The target is the pyridoxamine 5'-phosphate oxidase N-terminal domain-containing protein from unclassified Candidatus Gracilibacteria.

Target sequence: MEYTAILYELLSGNTYLSLATADENGTPWASPVVYEFDETQGNLFFISAPDSRHIRNISKNPTVAFSIYNSAQTVGNAFGIQGSGRVEEVDSMDMPAELRSSLLSKVSMIVLNRSHRFYKIMIDEIYLPHAERWKNDKPLRILVMKNNKNNP

Starting minibinder: MSPEVKKAQAEFFKAFKEFSDFKTANGVFFEKDADSEEKRAEWRRLTKKGRTALKAYRAAMRS

Co-folded model of the target and the binder:
Amino acid sequence: MEYTAILYELLSGNTYLSLATADENGTPWASPVVYEFDETQGNLFFISAPDSRHIRNISKNPTVAFSIYNSAQTVGNAFGIQGSGRVEEVDSMDMPAELRSSLLSKVSMIVLNRSHRFYKIMIDEIYLPHAERWKNDKPLRILVMKNNKNNP
Amino acid sequence: MSPEVKKAQAEFFKAFKEFSDFKTANGVFFEKDADSEEKRAEWRRLTKKGRTALKAYRAAMRS
């Protein structure tokens, strides 16, 4: 079992992540967003309207979780990404150009009225389920990515 | 599964095992974590190799 291969298959094989946000009272909200992965810096970029509920939540509480999985996969043998991070707005011209172009091509119909902004999830941790998680001597999850909290 | 798909899958896993071993040996997850241009260049080479093998594996599954 090669978990890095599974991670990259999931990241490149899916269009949406499910973004989990919470308001100042801890009330959770889940939002599907189209994403691009920046493996150089450890970011997930997405586009959203600034008045959307998940953007209003992150303006008060930038800590988020996210998941990425193939919803068409067979039950019982499924892999999915469980991750955490922090969100901030970014200037689109500060994104890697190929990722900006790819993201815009995927959401071109949504951004025609130019009401949307660019955001990044600065990844903190990503886990995958352990392949043998049903055995007592195996962990339930495997850490596959971690950001250094003191590294800008 | 056809022999062609099975071979492409093995090459996909092999390429990412090499990348994973590099990451473990150097204590890195992202390119920014590498502490020299030599290590950043190797990170990019291994990531490209892995992505190429993944693309070939997907193409084999569709054929």
């Amino acid at each position: 079992m090669e978990y890095t291969a599974i991670l990259y298959e999931l990241l490149s094989g899916n269009t949406y992540l499910s973004l989990a946000t919470a308001d100042e009272n801890g009330t959770p909200w889940a939002s599907p967003v189209v994403y691009e992965f920046d493996e150089t810096q450890g970011n997930l970029f997405f586009i959203s309207a600034p008045d959307s509920r998940h953007i209003r939540n992150i303006s008060k509480n930038p800590t988020v979780a996210f998941s990425i999985y193939n919803s068409a996969q067979t039950v019982g043998n499924a892999f999915g990404i469980q991750g955490s991070g922090r969100v901030e707005e970014v200037d689109s011209m500060d994104m890697p150009a190929e990722l900006r172009s790819s993201l815009l091509s995927k959401v071109s119909m949504i951004v025609l009225n130019r009401s949307h902004r660019f955001y990044k999830i600065m990844i903190d941790e990503i886990y995958l389920p352990h392949a043998e998680r049903w055995k007592n001597d195996k962990p339930l999850r495997i850490l596959v990515m971690k950001n250094n909290k003191n590294n800008p | 599964m056809s022999p062609e798909v099975k071979k492409a899958q093995a090459e996909f896993f092999k390429a990412f095992k090499e990348f994973s071993d590099f990451k473990t040996a150097n204590g890195v997850f992202f390119e920014k974590d590498a502490d020299s241009e030599e290590k950043r260049a190797e990170w990019r080479r291994l990531t490209k190799k892995g992505r190429t093998a993944l693309k070939a594996y997907r193409a084999a599954m569709r054929s």

All structures and outcomes here were computed by structure prediction, and none was confirmed by experiment.

## Mutant 1: position 30

Going by the model, p.Phe30His likely diminished binding greatly relative to the starting design. In the binder's loop, Phe30 had packed against target Glu39, Gln41, Gly42, Ile123 and Met145. With histidine, the binder could not be placed reliably. A smaller, more polar ring probably suited the greasy Ile123 and Met145 side chains poorly.

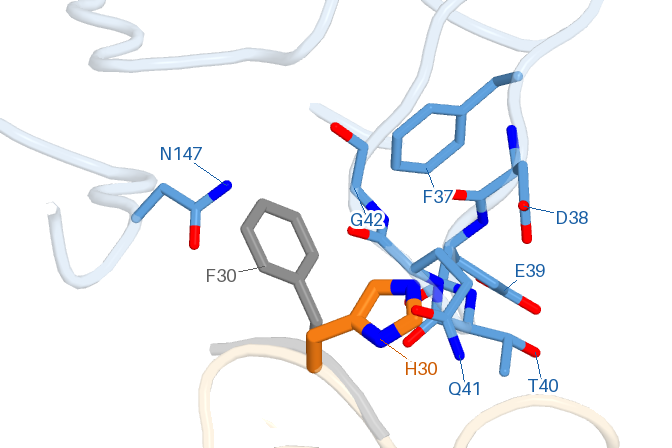
The p.Phe30His mutant laid onto the earlier pose near target Glu39, Gln41 and Gly42, with the old side chain gray, the new one orange and target residues blue. Each close-up shows one of several predicted models, with close polar atoms joined by dashes; the text follows the consensus of the predictions, so the two can differ.

## Mutant 2: positions 16 and 58

Once p.Phe16Tyr and p.Arg58Met were in the sequence, predicted affinity was far lower. Binder Phe16, in helix 1, had rested on target Thr4, Ala5 and Tyr8, while Arg58, in helix 2, hydrogen-bonded to target Ser12 and the Glu9 backbone. The mutant gave no dependable complex. Methionine cannot make those bonds, and tyrosine's hydroxyl may have been hard to bury, so either could have been responsible.

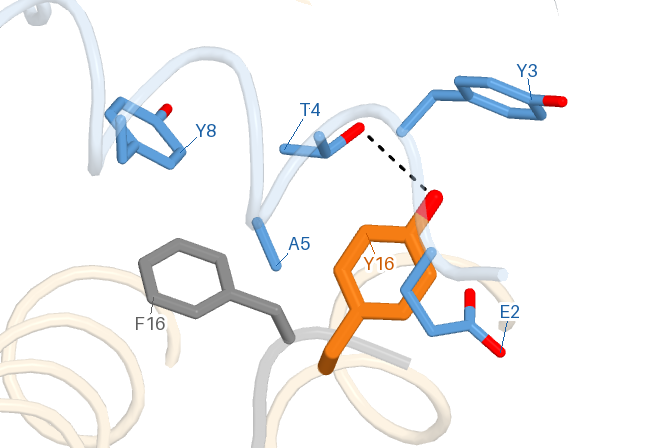
The p.Phe16Tyr site with target Thr4, Ala5 and Tyr8.

## Mutant 3: positions 13 and 16

On this prediction, p.Phe13Leu with p.Phe16Trp made binding much weaker. Binder Phe13 had packed on target Ala5, whereas leucine only grazed Ala5 and Glu2. Trp16 kept the old ring's partners, but binder Phe30 lost target Gln41. Thinner packing at 13 or extra bulk at 16 may have unsettled the fit.

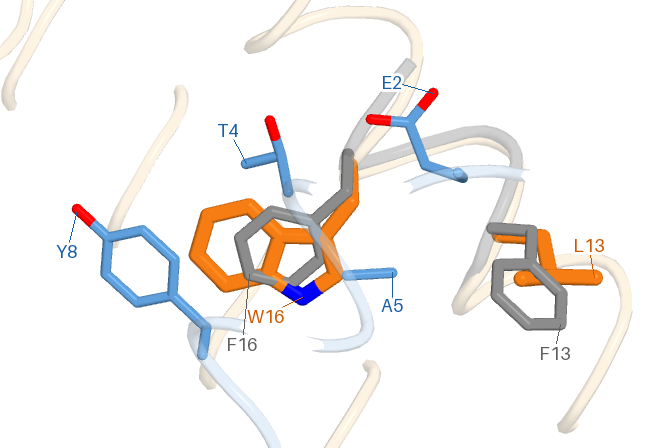
Mutations p.Phe13Leu and p.Phe16Trp with target Glu2, Thr4, Ala5 and Tyr8.

## Mutant 4: position 51

For p.Arg51Lys, the predicted direction of binding was upward. Binder Arg51, in helix 2, had formed a salt bridge with target Glu39. Lysine kept it and also packed against target Tyr8, perhaps because its slimmer chain could lie along the ring while still reaching the acid. This mutant became the current lead.

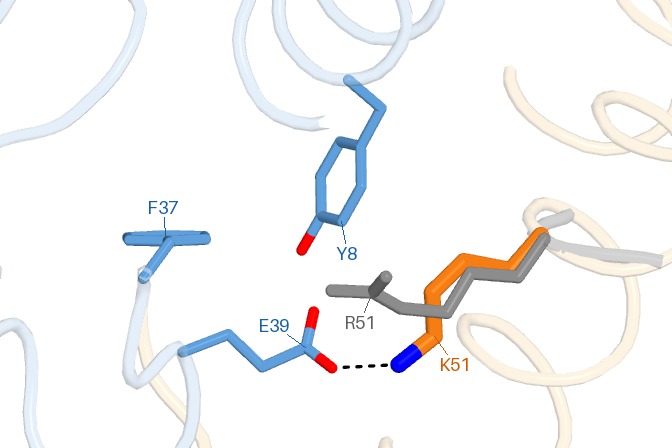
Mutation p.Arg51Lys with target Tyr8, Phe37 and Glu39.

## Mutant 5: position 20

The p.Ser20Gln mutant's predicted affinity sank far below the current lead's. Binder Ser20, in helix 1, had only brushed target Glu2 and Thr4. Glutamine packed on Thr4 and hydrogen-bonded to it, and binder Lys17 picked up target Glu2. These gains do not explain the drop, though the site may favor a small residue.

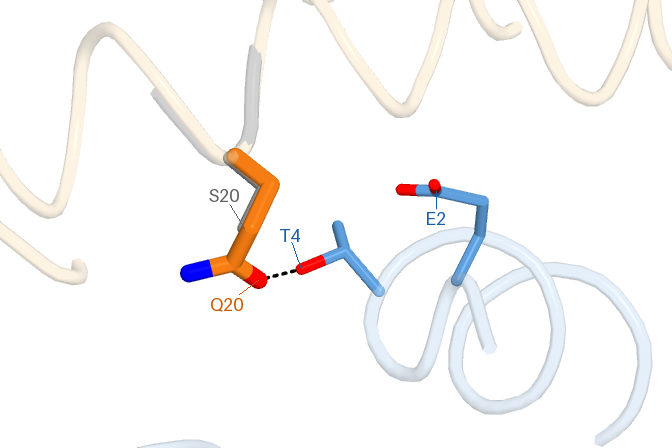
Mutation p.Ser20Gln with target Glu2 and Thr4.

## Mutant 6: position 29

Swapped into the current lead, p.Phe29Leu severely impaired modelled binding. The binder's loop residue Phe29 had lain across target strand residues Val144, Met145 and Lys146. Leucine reached only Met145 and Asn147, suggesting that a broad, flat ring covered this strand better.

Binder Phe30 also lost target Phe37. Two hydrogen bonds present in the current lead went too, from binder Lys23 to target Thr4 and from the binder's Gly27 backbone to target Asn148.

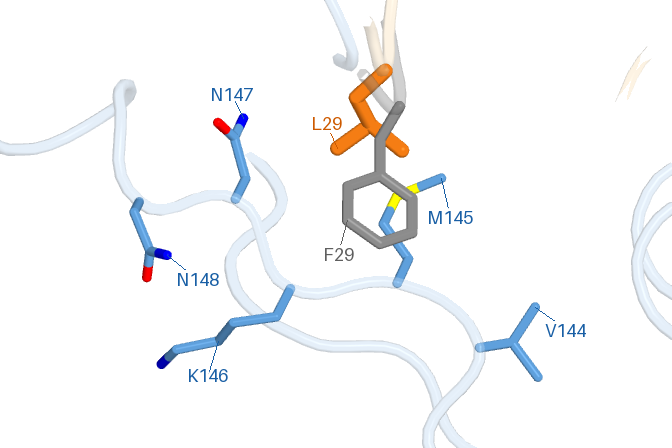
Mutation p.Phe29Leu with target Val144, Met145, Lys146 and Asn147.

## Mutant 7: positions 13 and 29

According to the model, p.Phe13Met with p.Phe29Ile likely reduced binding. Binder Met13 held target Ala5 but gave up Glu2, which Phe13 touched in the current lead and binder Lys17 now met. Ile29 kept only target Met145, and the Lys23, Gly27 and Phe30 losses recurred. Poorer strand coverage was again plausible, although the two mutations were not separated.

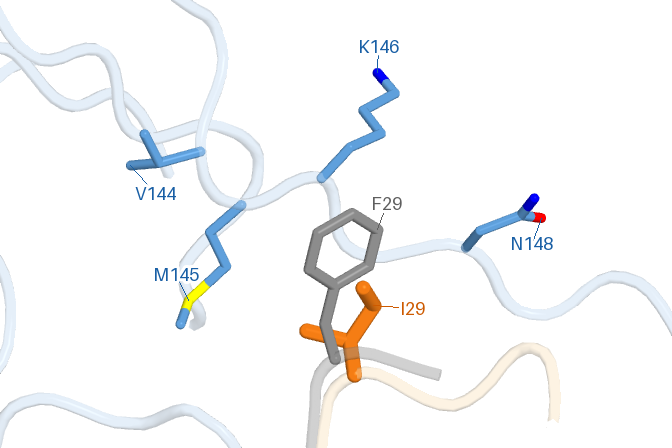
The p.Phe29Ile site with target Val144, Met145 and Lys146.

## Mutant 8: position 23

With p.Lys23Leu in place, predicted affinity was essentially unchanged. In binder helix 1, leucine gave up lysine's hydrogen bond to target Thr4 and found no lasting partner. The bond from binder Gly27 to target Asn148 also vanished. Both therefore seemed dispensable, and unlikely to explain the earlier drops. The current lead kept Lys23.

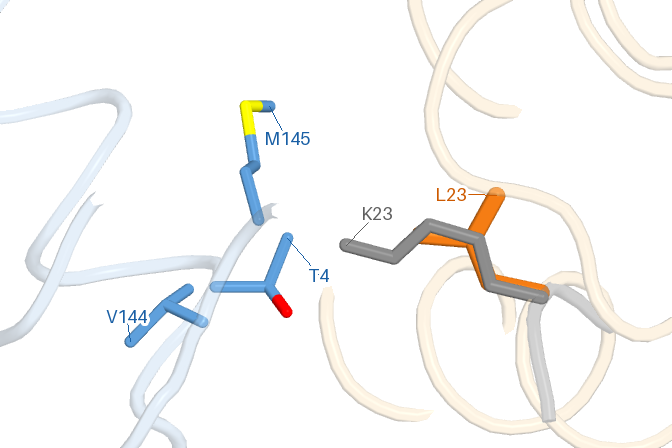
Mutation p.Lys23Leu with target Thr4, Val144 and Met145.

## Mutant 9: position 43

As predicted here, p.Trp43Phe left binding about the same. The smaller ring in binder helix 2 still packed on target Glu39, so the full indole appeared unnecessary. The Lys23 and Gly27 bonds were lost, while binder Ser20 bonded to target Glu2, binder Lys32 bonded to the target's Gln41 backbone, and binder Thr47 packed on Glu39. The mutation was not kept.

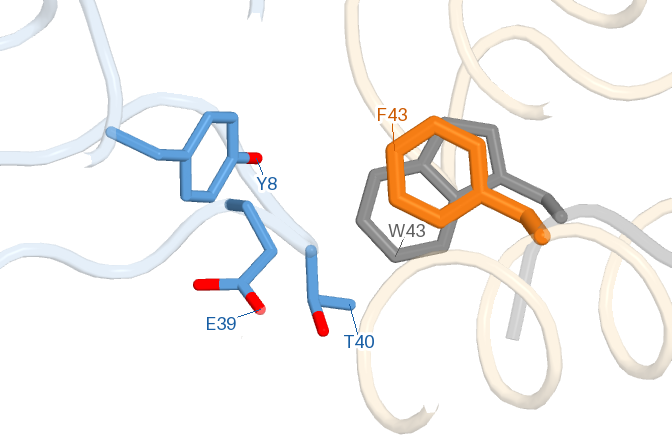
Mutation p.Trp43Phe with target Tyr8, Glu39 and Thr40.

## Mutant 10: position 19

For p.Phe19Leu, computed binding moved downward. Binder Phe19, in helix 1, had packed on target Thr4 and Tyr8, which the shorter leucine only skimmed. Binder Lys23 lost its bond, and new packing by binder Lys17 on target Glu2 and binder Thr47 on Tyr8 apparently could not compensate for the missing ring.

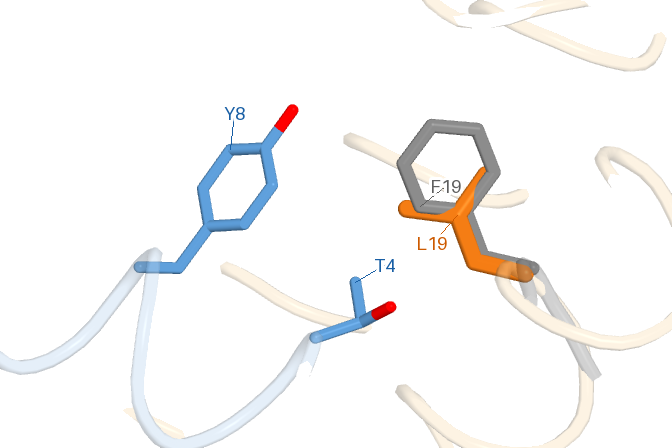
Mutation p.Phe19Leu with target Thr4 and Tyr8.

## Mutant 11: position 19

The p.Phe19Thr mutant's modelled affinity fell well below the current lead's. Threonine scarcely reached target Thr4 and missed Tyr8 entirely. Binder Lys51 added packing on target Glu39, while the Lys23 and Gly27 bonds disappeared. The decline from phenylalanine through leucine to threonine suggested a need for nonpolar bulk and reach.

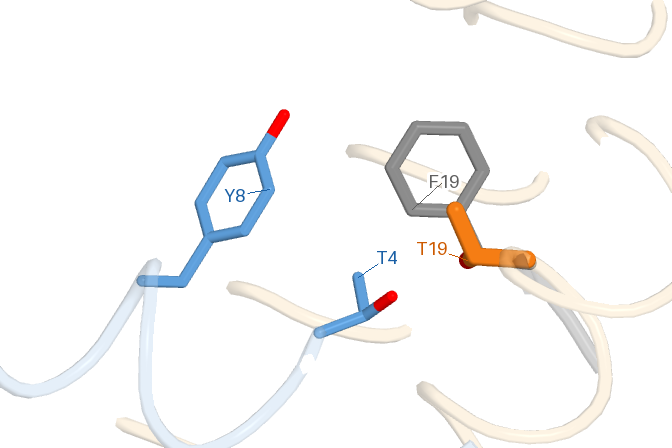
Mutation p.Phe19Thr with target Thr4 and Tyr8.

## Mutant 12: positions 19 and 29

Introduced into the current lead, p.Phe19Leu and p.Phe29Lys sharply impaired predicted binding. Binder Leu19 had no consistent contact, and Lys29 traded the ring's strand packing for a hydrogen bond to the target's Lys146 backbone. The Lys23, Gly27 and Phe30 losses returned. Since p.Phe19Leu alone had cost less, lysine probably added to the damage.

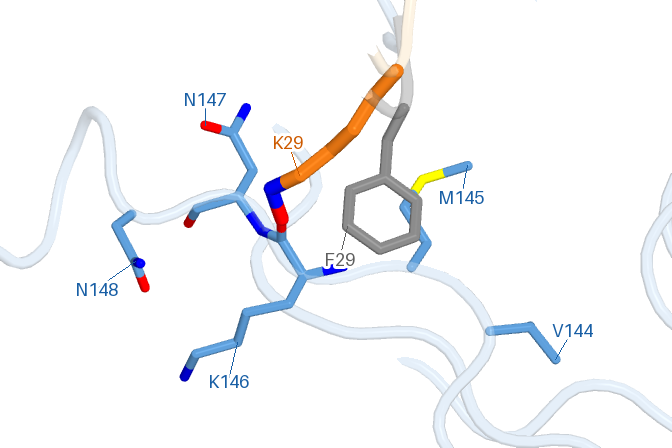
The p.Phe29Lys site with target Val144, Met145 and Lys146.

## Mutant 13: positions 16 and 20

From what the model said, p.Phe16Val with p.Ser20Asp likely diminished binding drastically, and no trustworthy arrangement emerged. Valine may have been too short to cover target Thr4, Ala5 and Tyr8, while aspartate could have been repelled by target Glu2. Their contributions could not be told apart.

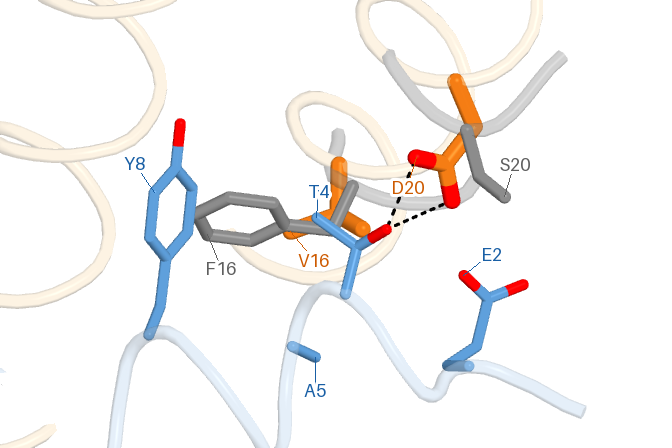
Mutations p.Phe16Val and p.Ser20Asp with target Glu2, Thr4, Ala5 and Tyr8.

## Mutant 14: positions 29 and 47

Once p.Phe29Tyr and p.Thr47Trp were added, expected affinity was lower. Binder Tyr29 preserved the ring's strand contacts. In helix 2, Thr47 had lightly touched target Tyr8 and Glu39, whereas tryptophan packed on Glu39 and Thr40. Binder Trp43 also gained Thr40, but binder Phe19 lost target Thr4, and the Lys23 and Gly27 bonds broke. The added bulk may have shifted the binder, though tyrosine's hydroxyl could not be ruled out.

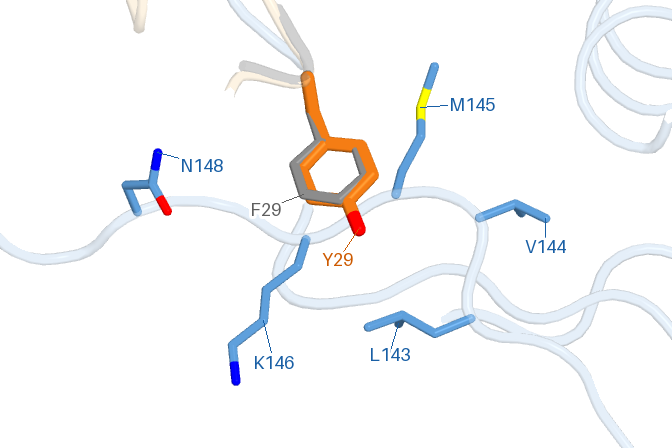
The p.Phe29Tyr site with target Val144, Met145 and Lys146.

## Mutant 15: position 32

On this prediction, p.Lys32Glu made binding far weaker. In the binder's loop, Lys32 had paired backbones with target Thr40, packed on Gln41 and hydrogen-bonded to Asn147. With glutamate, the model found no convincing placement. Backbone pairing remained chemically possible, so the likelier cause was the shorter, negative side chain, perhaps disfavored near target Glu39.

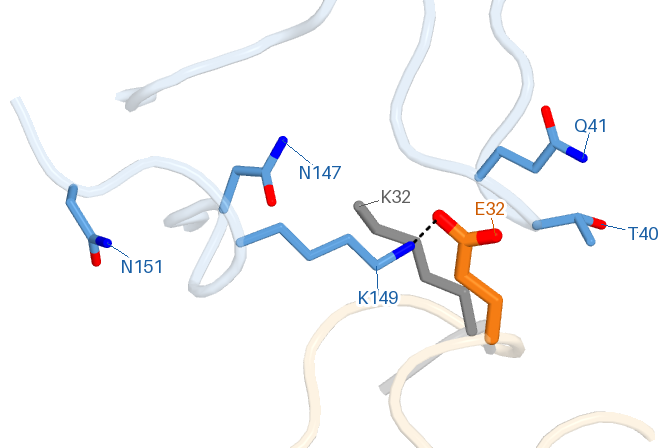
Mutation p.Lys32Glu with target Thr40, Gln41 and Asn147.

## Mutant 16: positions 9 and 43

With p.Gln9Lys and p.Trp43Tyr, the predicted direction of binding was upward. Binder position 9, in helix 1, made no persistent contact before or after. Tyr43 only grazed target Tyr8 and Glu39, where tryptophan had packed on Glu39. Binder Lys17 gained target Glu2, and binder Phe30 lost target Gln41. These contacts did not explain the gain. Extra positive charge might have complemented this acidic face, but neither mutation was tested alone. Both were kept.

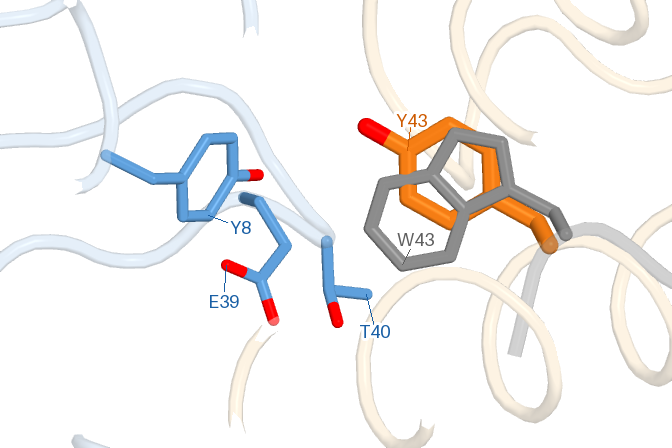
The p.Trp43Tyr site with target Tyr8, Glu39 and Thr40.

## The final design and what the predictions favor

The best design combined p.Gln9Lys, p.Trp43Tyr and p.Arg51Lys. It had a confidently modelled interface and was predicted to bind far better than the starting design.

Final sequence: MSPEVKKAKAEFFKAFKEFSDFKTANGVFFEKDADSEEKRAEYRRLTKKGKTALKAYRAAMRS

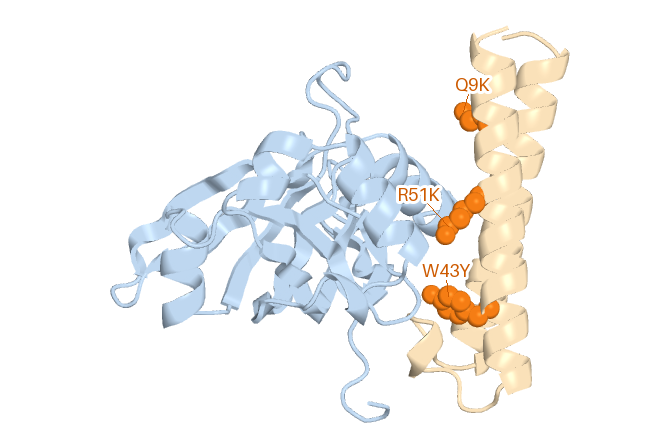
The whole final complex, with the target pale blue, the binder pale orange, and p.Gln9Lys, p.Trp43Tyr and p.Arg51Lys as orange spheres.

The predictions favored phenylalanine at binder 19 against target Thr4 and Tyr8, at 29 across target Val144 to Lys146, and at 30 against target Phe37, Ile123 and Met145. Binder Phe13 and Phe16 on the target helix and Arg58 near target Glu9 and Ser12 also looked worth keeping, though they were only changed in double mutants. Binder Phe12, Glu31 and Leu54 made contacts but went untested.

Lysine was preferred at binder 51, between target Tyr8 and Glu39, and at 32, where the loop paired with target Thr40. Binder 23 tolerated leucine, and 43 accepted smaller aromatic rings. The predictions argued against smaller or polar replacements at binder 19, 29 and 30, an acid at 32, and probably anything larger than serine at 20.